# Side-chain substitutions in a minibinder for a SnoaL-like protein

The target was a SnoaL-like domain-containing protein from a Flavobacteriaceae bacterium.

Target sequence: MKKIIYALTVILIIGCTSSDDKAKIDGATQFIAGMEKFNKNKELMDNGFNLFEEANLEAMFATLSEDFVWNNADADSLTKADYVEAMKGWHSEFENFKFTERKYFPGVDDSLYIPNGSVRVYGVWNYNHKATMMDFTTKYYGVADYSEDGLQTVDYEYFDVGGIFLKLQEAQ

Starting binder sequence: MTPLEREVERVRAFNSLARFLYRMARFWRRKAGDGNPRAVARHRQALALYRQVRGKLRRLERELAAAQ

Modelled complex:
């Protein structure tokens, strides 16, 4: 009786180990695939920032899907047209945009926590007001999602809009 | 640069800033109509700053006219 129970215990342990090894291999395979997707989309996001820095706004807008959703620091569910208007507005009055100290991280699946192709970025925007040469420094966190076609479908932005307004007020 | 030239540049700078703030105020006014509470707050901030800048611009324009 005791020898049979011991033998069954060893068999169960071996079976669990074999199943656990397969789950680890499957998880690693999914992670590698997700990282490849992230790395591709990271380069697309990085290029989007470069186009904004260069004031090549038509090329930048062409990287966005028709159903692009813009979630800026103050409001969610803005349209592509809203984004186009806002970005043109920034470039109409400000110049010398530089996005420095860029650090990219993968977004992850909500249930498996494996890279899903979403891109997170930290960085610092430096720019100046054209007419006054007043300098601005804005810490920035961004999120981008992409379609299979390599177009950006979603943007989230987090930065201190109130600080920008306060500095504009001090120009007086 | 002469003192007069400096005054002209300051008027130009404040006019540029006023236009930017006016565009911001109009943008957020449209989004405030959608019921977004942060859009209302941003509209009020942009409009208040626009009015402040416009007031200073009006003073600078009068001073420039008097100097010419």
């Amino acid at each position: 009786m005791k020898k049979i129970i011991y033998a069954l215990t060893v068999i169960l342990i071996i079976g669990c180990t074999s199943s656990d090894d397969k789950a680890k291999i499957d998880g690693a395979t999914q992670f590698i695939a997700g990282m490849e997707k992230f790395n591709k989309n990271k380069e697309l996001m990085d290029n989007g920032f470069n186009l904004f820095e260069e004031a090549n706004l038509e090329a930048m807008f062409a990287t966005l899907s028709e159903d692009f959703v813009w979630n800026n620091a103050d409001a969610d569910s803005l349209t592509k047209a809203d984004y186009v208007e806002a970005m043109k507005g920034w470039h109409s009055e400000f110049e010398n945009f530089k996005f420095t100290e860029r650090k990219y991280f993968p977004g992850v699946d909500d249930s498996l926590y494996i890279p899903n192709g979403s891109v997170r970025v930290y960085g610092v925007w430096n720019y100046n007001h054209k007419a006054t040469m007043m300098d601005f420094t804005t810490k920035y966190y961004g999120v981008a999602d992409y379609s299979e076609d390599g177009l950006q479908t979603v943007d989230y932005e987090y930065f201190d809009v109130g600080g920008i307004f306060l500095k504009l007020q001090e120009a007086q | 640069m002469t003192p007069l030239e400096r005054e002209v540049e300051r008027v130009r700078a404040f006019n540029s800033l006023a236009r930017f703030l006016y565009r911001m105020a109009r943008f957020w006014r449209r989004k405030a109509g959608d019921g977004n509470p942060r859009a209302v707050a941003r509209h009020r901030q942009a409009l208040a700053l626009y009015r402040q800048v416009r007031g200073k611009l009006r003073r600078l324009e009068r001073e420039l006219a008097a100097a010419q």

All structures and binding effects here were predictions from computer-modelled interfaces, not measurements.

## 1. Arg42Glu

Arg42Glu, in the binder's second helix, was predicted to diminish binding sharply relative to the starting design, which remained the template (the best design so far). Arginine had formed a salt bridge with target Asp74 and packed against Val161 and Phe165. The mutant could not be placed confidently, probably because glutamate turned attraction to Asp74 into repulsion.

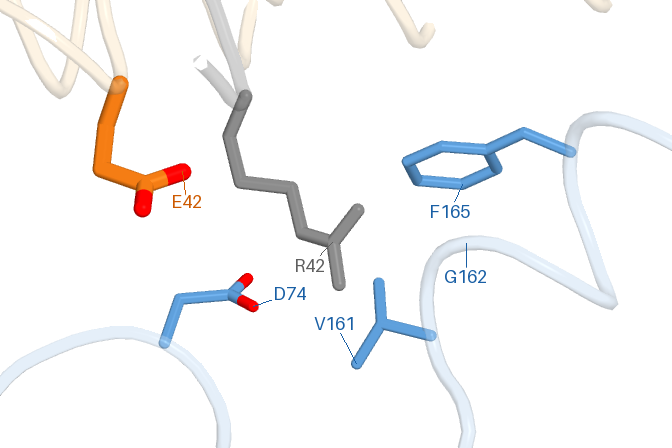
Arg42Glu near target Asp74, Val161 and Phe165, with the old side chain gray, the new one orange and target residues blue. Throughout, dashed lines are the polar contacts of just the one model drawn; some don't hold up in repeat predictions, and the text doesn't count them.

## 2. Gln45Tyr

The modelled interface deteriorated badly with Gln45Tyr, also in the second helix. Glutamine had rested against target Phe165. An aromatic neighbour can suit phenylalanine, but this rigid ring may have lacked room. With no reliable bound structure, the cause stayed uncertain.

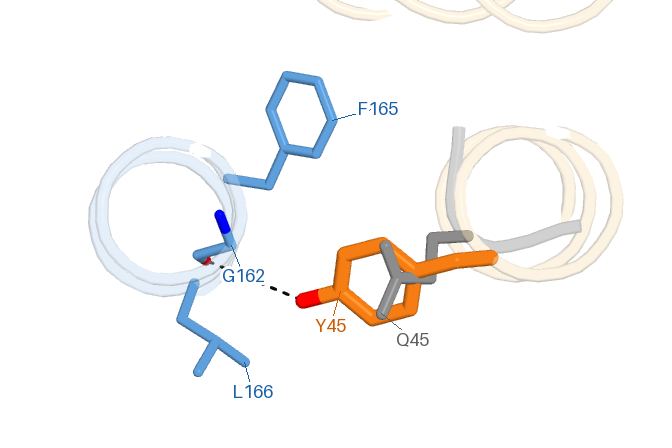
Gln45Tyr with target Gly162, Phe165 and Leu166.

## 3. Phe20Leu

Phe20Leu, in the first helix, was expected to reduce affinity. Phenylalanine had packed against target Trp90, Glu93 and Phe94, and the mutant's position on the target was uncertain. Leucine kept the hydrophobic character but presumably could not replace a broad, flat ring beside those aromatic residues.

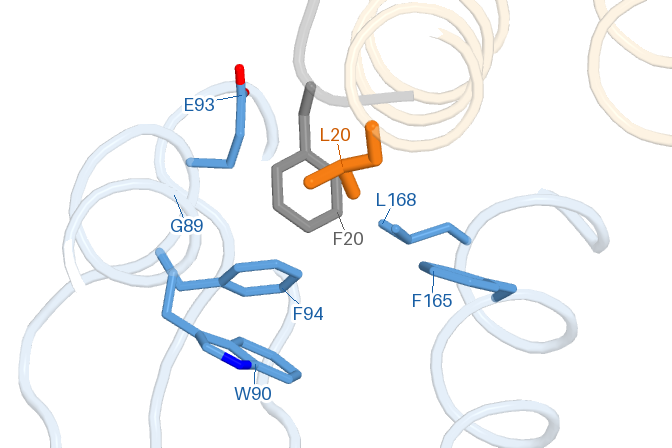
Phe20Leu with target Trp90, Glu93 and Phe94 among the surrounding residues.

## 4. Phe20His

For Phe20His, the predicted effect was strongly negative, again without a dependable bound model. Histidine offered target Trp90 and Phe94 a ring, but a smaller, polar one that is costly to remove from water. Together with the leucine result, this suggested a need for both size and hydrophobicity.

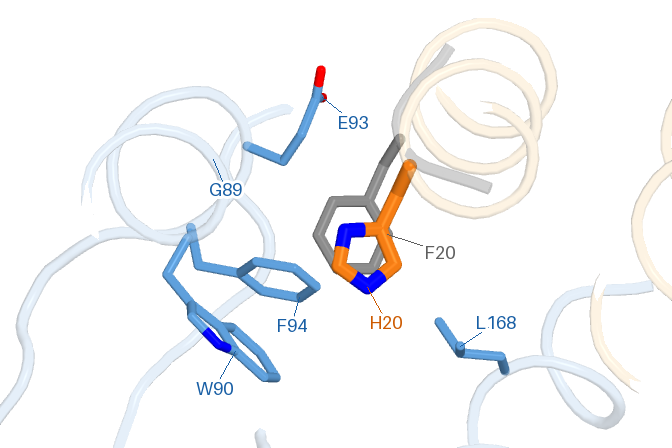
Phe20His beside target Trp90, Glu93 and Phe94.

## 5. Arg38Glu

Arg38Glu was predicted to diminish binding greatly. This second-helix arginine had lain against target Asp74, though without a salt bridge. No trustworthy arrangement emerged for the mutant, but placing another carboxylate beside that acidic loop residue was a plausible cause.

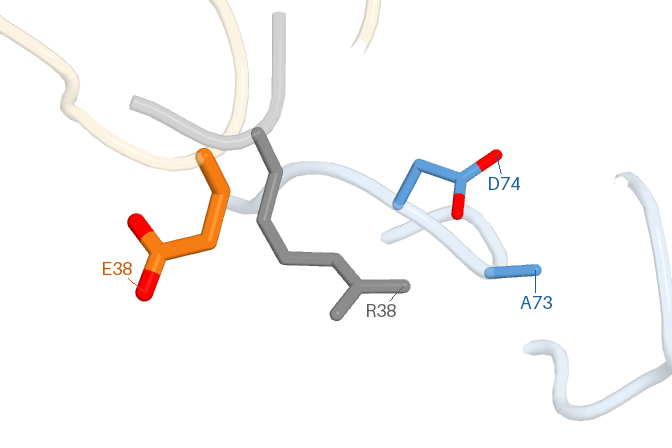
Arg38Glu with target Ala73 and Asp74.

## 6. Ala13Asp

With Ala13Asp in the first helix, the modelled interface deteriorated. Alanine had touched target Ala131 and Thr132, whereas aspartate kept only Ala131, and its charge may have been unwelcome there.

Elsewhere, binder Asn36 and Gln45 gained hydrogen bonds to the backbone of target Asp74 and Gly162, respectively. Binder Gln52 switched its hydrogen bond from target Gln172 to Gln169, and binder Lys56 lost its packing against Gln172. The new bonds evidently did not compensate.

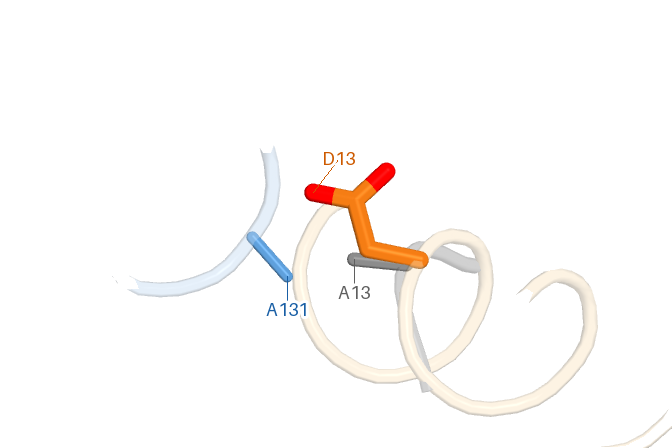
Ala13Asp near target Ala131, with the old binder laid onto the new pose.

## 7. Lys56Phe

The substitution Lys56Phe was expected to reduce affinity. From the second helix, lysine had packed against target Gln172 and donated a hydrogen bond to its backbone. Phenylalanine's side chain cannot make that bond, which may explain the result, although the mutant's placement was unresolved.

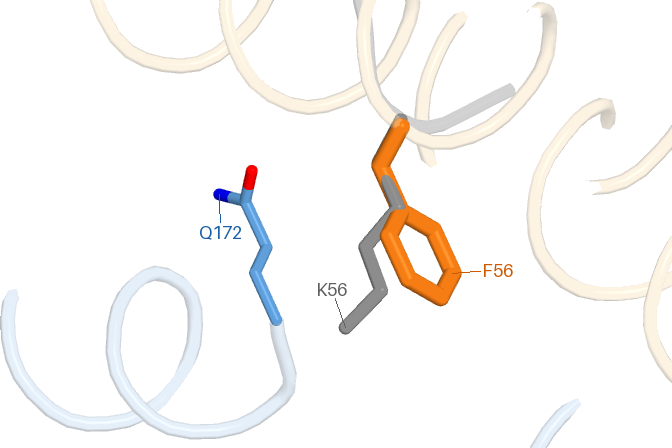
Lys56Phe beside target Gln172.

## 8. Phe14Leu

Phe14Leu had an essentially neutral predicted effect. The first-helix phenylalanine had packed against target Gln172, which leucine only grazed. That contact apparently contributed little in this template, and the starting design was retained.

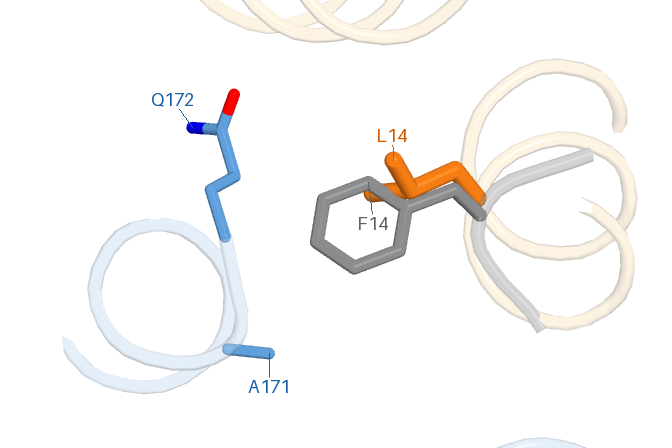
Phe14Leu with target Ala171 and Gln172.

## 9. Arg30Gln

The predicted effect of Arg30Gln was negative. Arginine had reached from the first helix to form a salt bridge with target Glu85. Glutamine is polar but shorter and uncharged, so loss of the ion pair was a likely explanation, though the mutant gave no convincing complex to inspect.

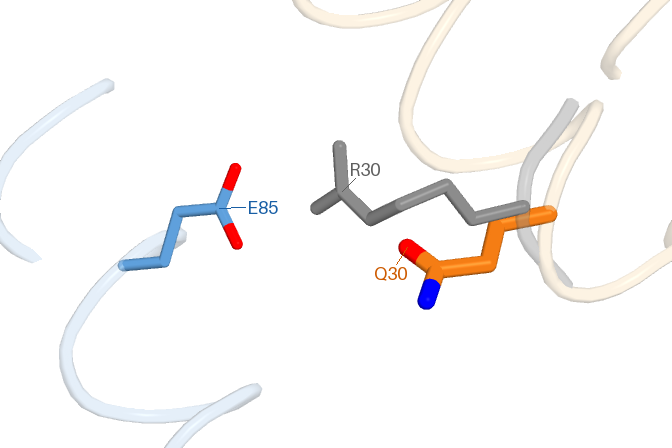
Arg30Gln near target Glu85.

## 10. Phe27Tyr

Phe27Tyr was expected to reduce affinity substantially. The first-helix phenylalanine had packed against target Asp82, and the mutant found no well-defined position. The added hydroxyl might have been crowded or buried without a partner, but the known contacts did not explain so large an effect.

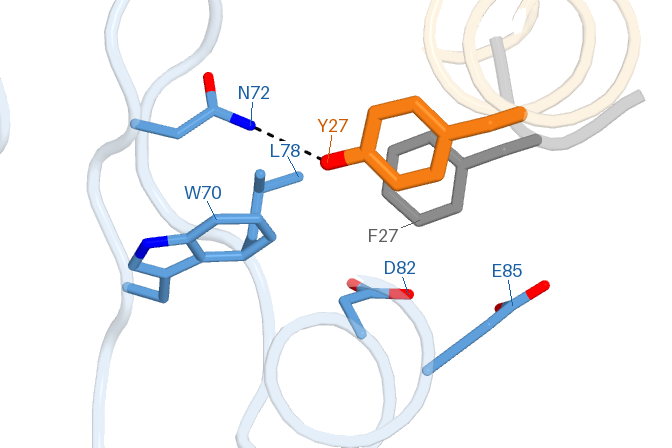
Phe27Tyr with target Trp70, Asn72, Leu78, Asp82 and Glu85.

## 11. Leu49Phe

Leu49Phe was predicted to boost binding greatly, and this mutant became the template. In the second helix, leucine had packed against target Leu168 and Gln169. Phenylalanine kept both and also reached Gln172.

Binder Phe14 meanwhile gained packing against target Thr132, Met134 and Leu168. Binder Arg23 lost its hydrogen bond to target Ser92 and its salt bridge with Glu93, while binder Met24 left target Phe165. The larger ring may have reseated the helices, trading polar contacts for more favourable hydrophobic packing.

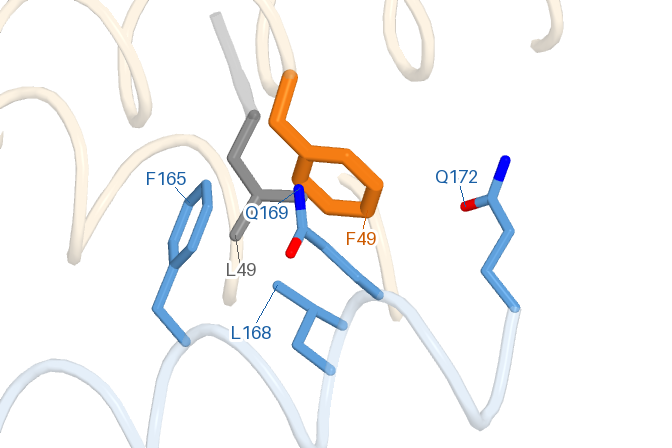
Leu49Phe with target Phe165, Leu168, Gln169 and Gln172.

## 12. Trp28Ile

The modelled interface improved markedly with Trp28Ile, giving a new template that also carried Phe49. The first-helix tryptophan had lain against polar target residues Asn72 and Asp74, whereas isoleucine packed against Trp70. A compact hydrophobic side chain probably fitted better here and let the helix settle.

Consistent with that, binder Leu17, Met24 and Phe27 gained packing against target Phe136, Ala86 and Glu85, respectively. In exchange, binder Ser16 lost its hydrogen bond to target Glu93, and binder Met24 and Lys31 lost their respective contacts with target Trp90 and Leu78.

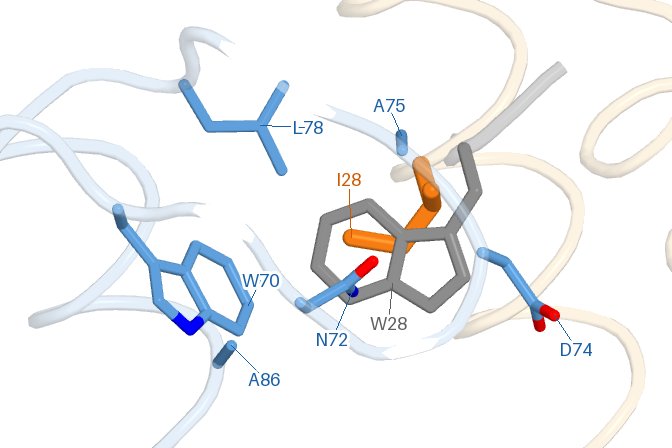
Trp28Ile with target Trp70, Asn72 and Asp74 among the nearby residues.

## 13. Ser16His

Ser16His left predicted affinity about the same, so the template was kept. Both serine and histidine merely brushed target Glu93, His129 and Ala131 from the first helix. The position seemed to tolerate extra bulk without profiting from it.

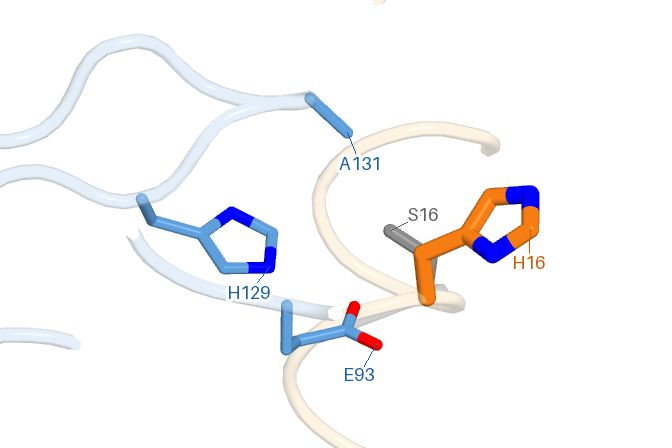
Ser16His near target Glu93, His129 and Ala131.

## 14. Asn36Ser

For Asn36Ser, in the loop between the binder's helices, the predicted effect was neutral. Asparagine had skimmed target Asp74, Ala75 and Asp76, while serine hydrogen-bonded to the Asp74 backbone. Binder Ala39 gained a backbone-to-backbone bond with that same residue, and binder Ile28 reached target Leu78. Such hydrogen bonds may simply replace bonds to water, and the substitution was not kept.

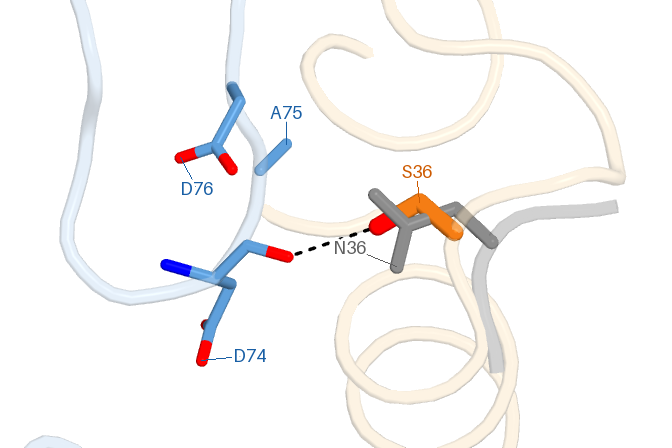
Asn36Ser with target Asp74, Ala75 and Asp76.

## 15. Arg38Lys

The modelled interface was about as good with Arg38Lys as with the template. Lysine preserved the positive charge and the packing against target Asp74, and added a hydrogen bond to the backbone of Ala73. This brought no clear advantage, so arginine stayed.

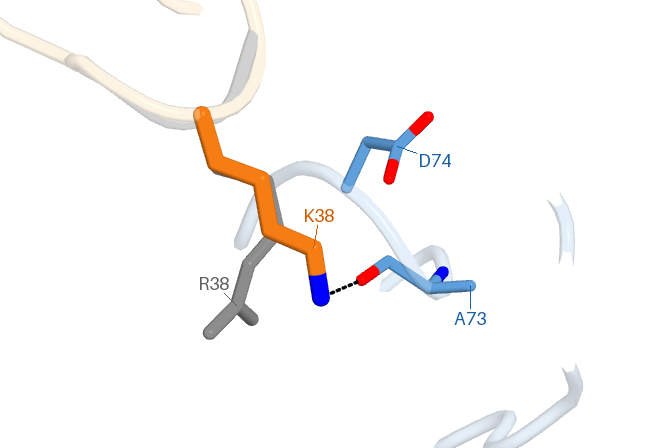
Arg38Lys beside target Ala73 and Asp74.

## 16. Arg10Ile

Arg10Ile was expected to have little effect on affinity and was not adopted. The first-helix arginine had only grazed target Ala171, and isoleucine made no lasting contact, suggesting a peripheral position. A new hydrogen bond from binder Asn36 to the target Asp74 backbone brought no evident benefit.

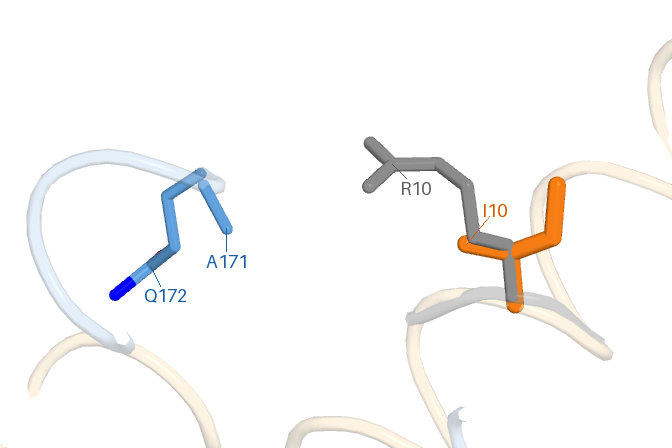
Arg10Ile near target Ala171 and Gln172.

## 17. Arg38Asn

Predicted binding hardly changed with Arg38Asn, and the template stood. Asparagine packed against target Asp74 as arginine had, so positive charge appeared dispensable. Glutamate's poor result, although obtained on an earlier template, therefore pointed more to repulsion than to the loss of arginine.

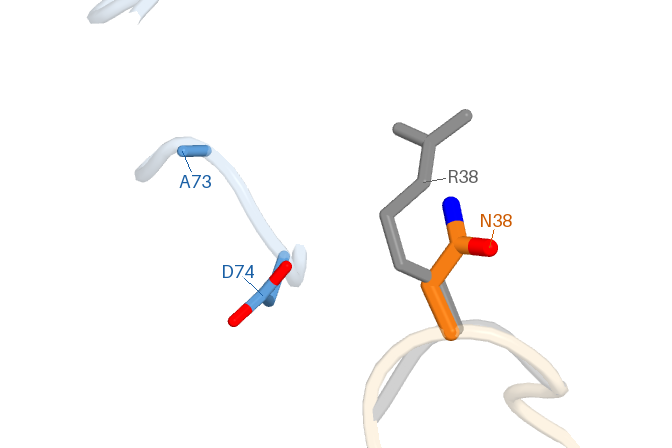
Arg38Asn with target Ala73 and Asp74.

## 18. Ala13Leu

Ala13Leu was predicted neither to boost nor to diminish binding appreciably, and alanine was retained. Leucine touched target Ala131 but lost Thr132, just as aspartate had on the earlier template. The comparison suggested that aspartate's charge, more than the missing contact, had been the problem.

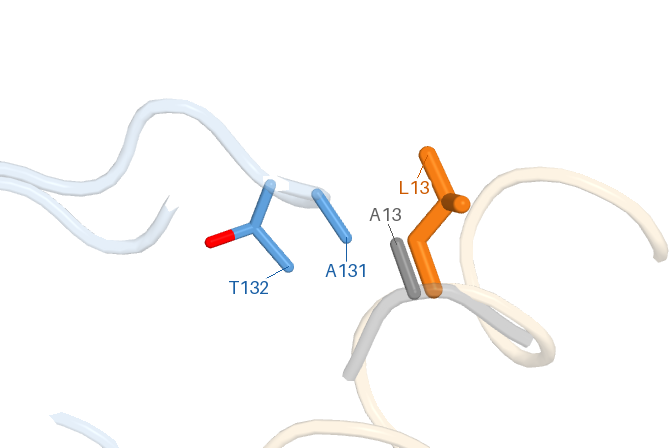
Ala13Leu beside target Ala131 and Thr132.

## 19. Ala39Ser

The predicted effect of Ala39Ser, in the second helix, was negligible. Alanine had lightly touched target Asp74, whereas serine formed a backbone-to-backbone hydrogen bond with it. Binder Phe14 and Ile28 gained packing against target Gln172 and Leu78, respectively, and binder Arg38 bonded to the target Ala73 backbone. These additions did not amount to a better design, and the template was unchanged.

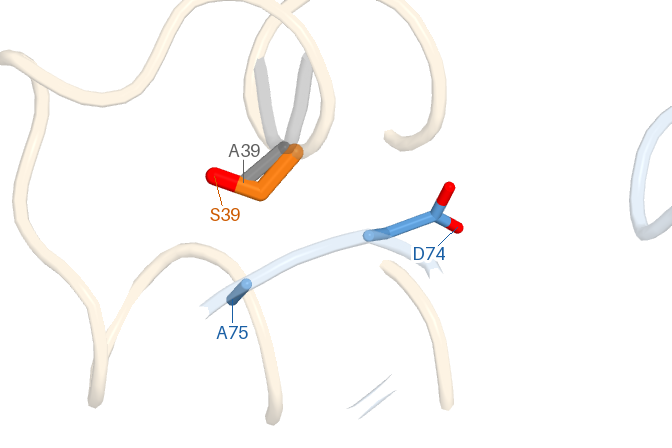
Ala39Ser with target Asp74 and Ala75.

## The final design and what the target favours

The best design combined Leu49Phe and Trp28Ile. Its interface was modelled with confidence, and it was predicted to bind far better than the starting design.

Final binder sequence: MTPLEREVERVRAFNSLARFLYRMARFIRRKAGDGNPRAVARHRQALAFYRQVRGKLRRLERELAAAQ

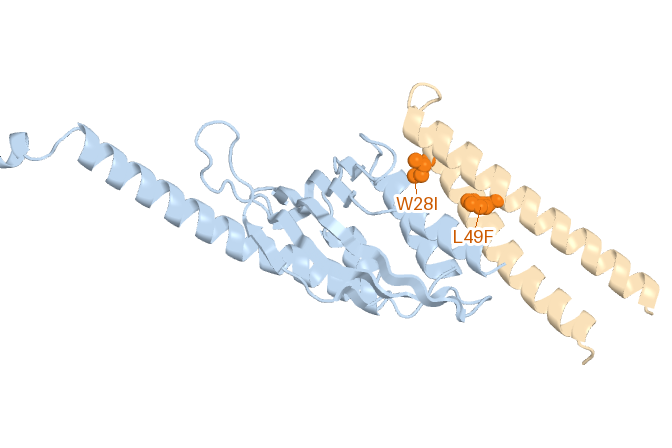
The final complex, with the target pale blue, the binder pale orange and side chains that differ from the start as orange spheres.

The predictions favoured hydrophobic packing along the binder's first helix. Position 20 preferred phenylalanine against target Trp90 and Phe94, while position 28 preferred compact isoleucine against Trp70. Binder Leu17 and Leu21, never varied, covered a patch including target Phe136, Ile164, Phe165 and Leu168, and binder Phe14 met target Met134 and Leu168. On the second helix, position 49 favoured phenylalanine beside target Gln169.

Positive side chains suited the target's acidic residues: binder Arg42 paired with Asp74, and the untested Lys31 with Asp82. Binder Arg30 and Lys56 also fared better than their replacements in the starting design, although neither was a steady contact in the final model.

The predictions argued against acidic residues at binder positions 13, 38 and 42, tyrosine at 27 or 45, and smaller or more polar residues at 20. Positions 10, 16, 36 and 39 tolerated the substitutions tried. Overall, the modelled gains came with better-fitting hydrophobic side chains, while extra hydrogen bonds around the target's Asp74 loop offered little.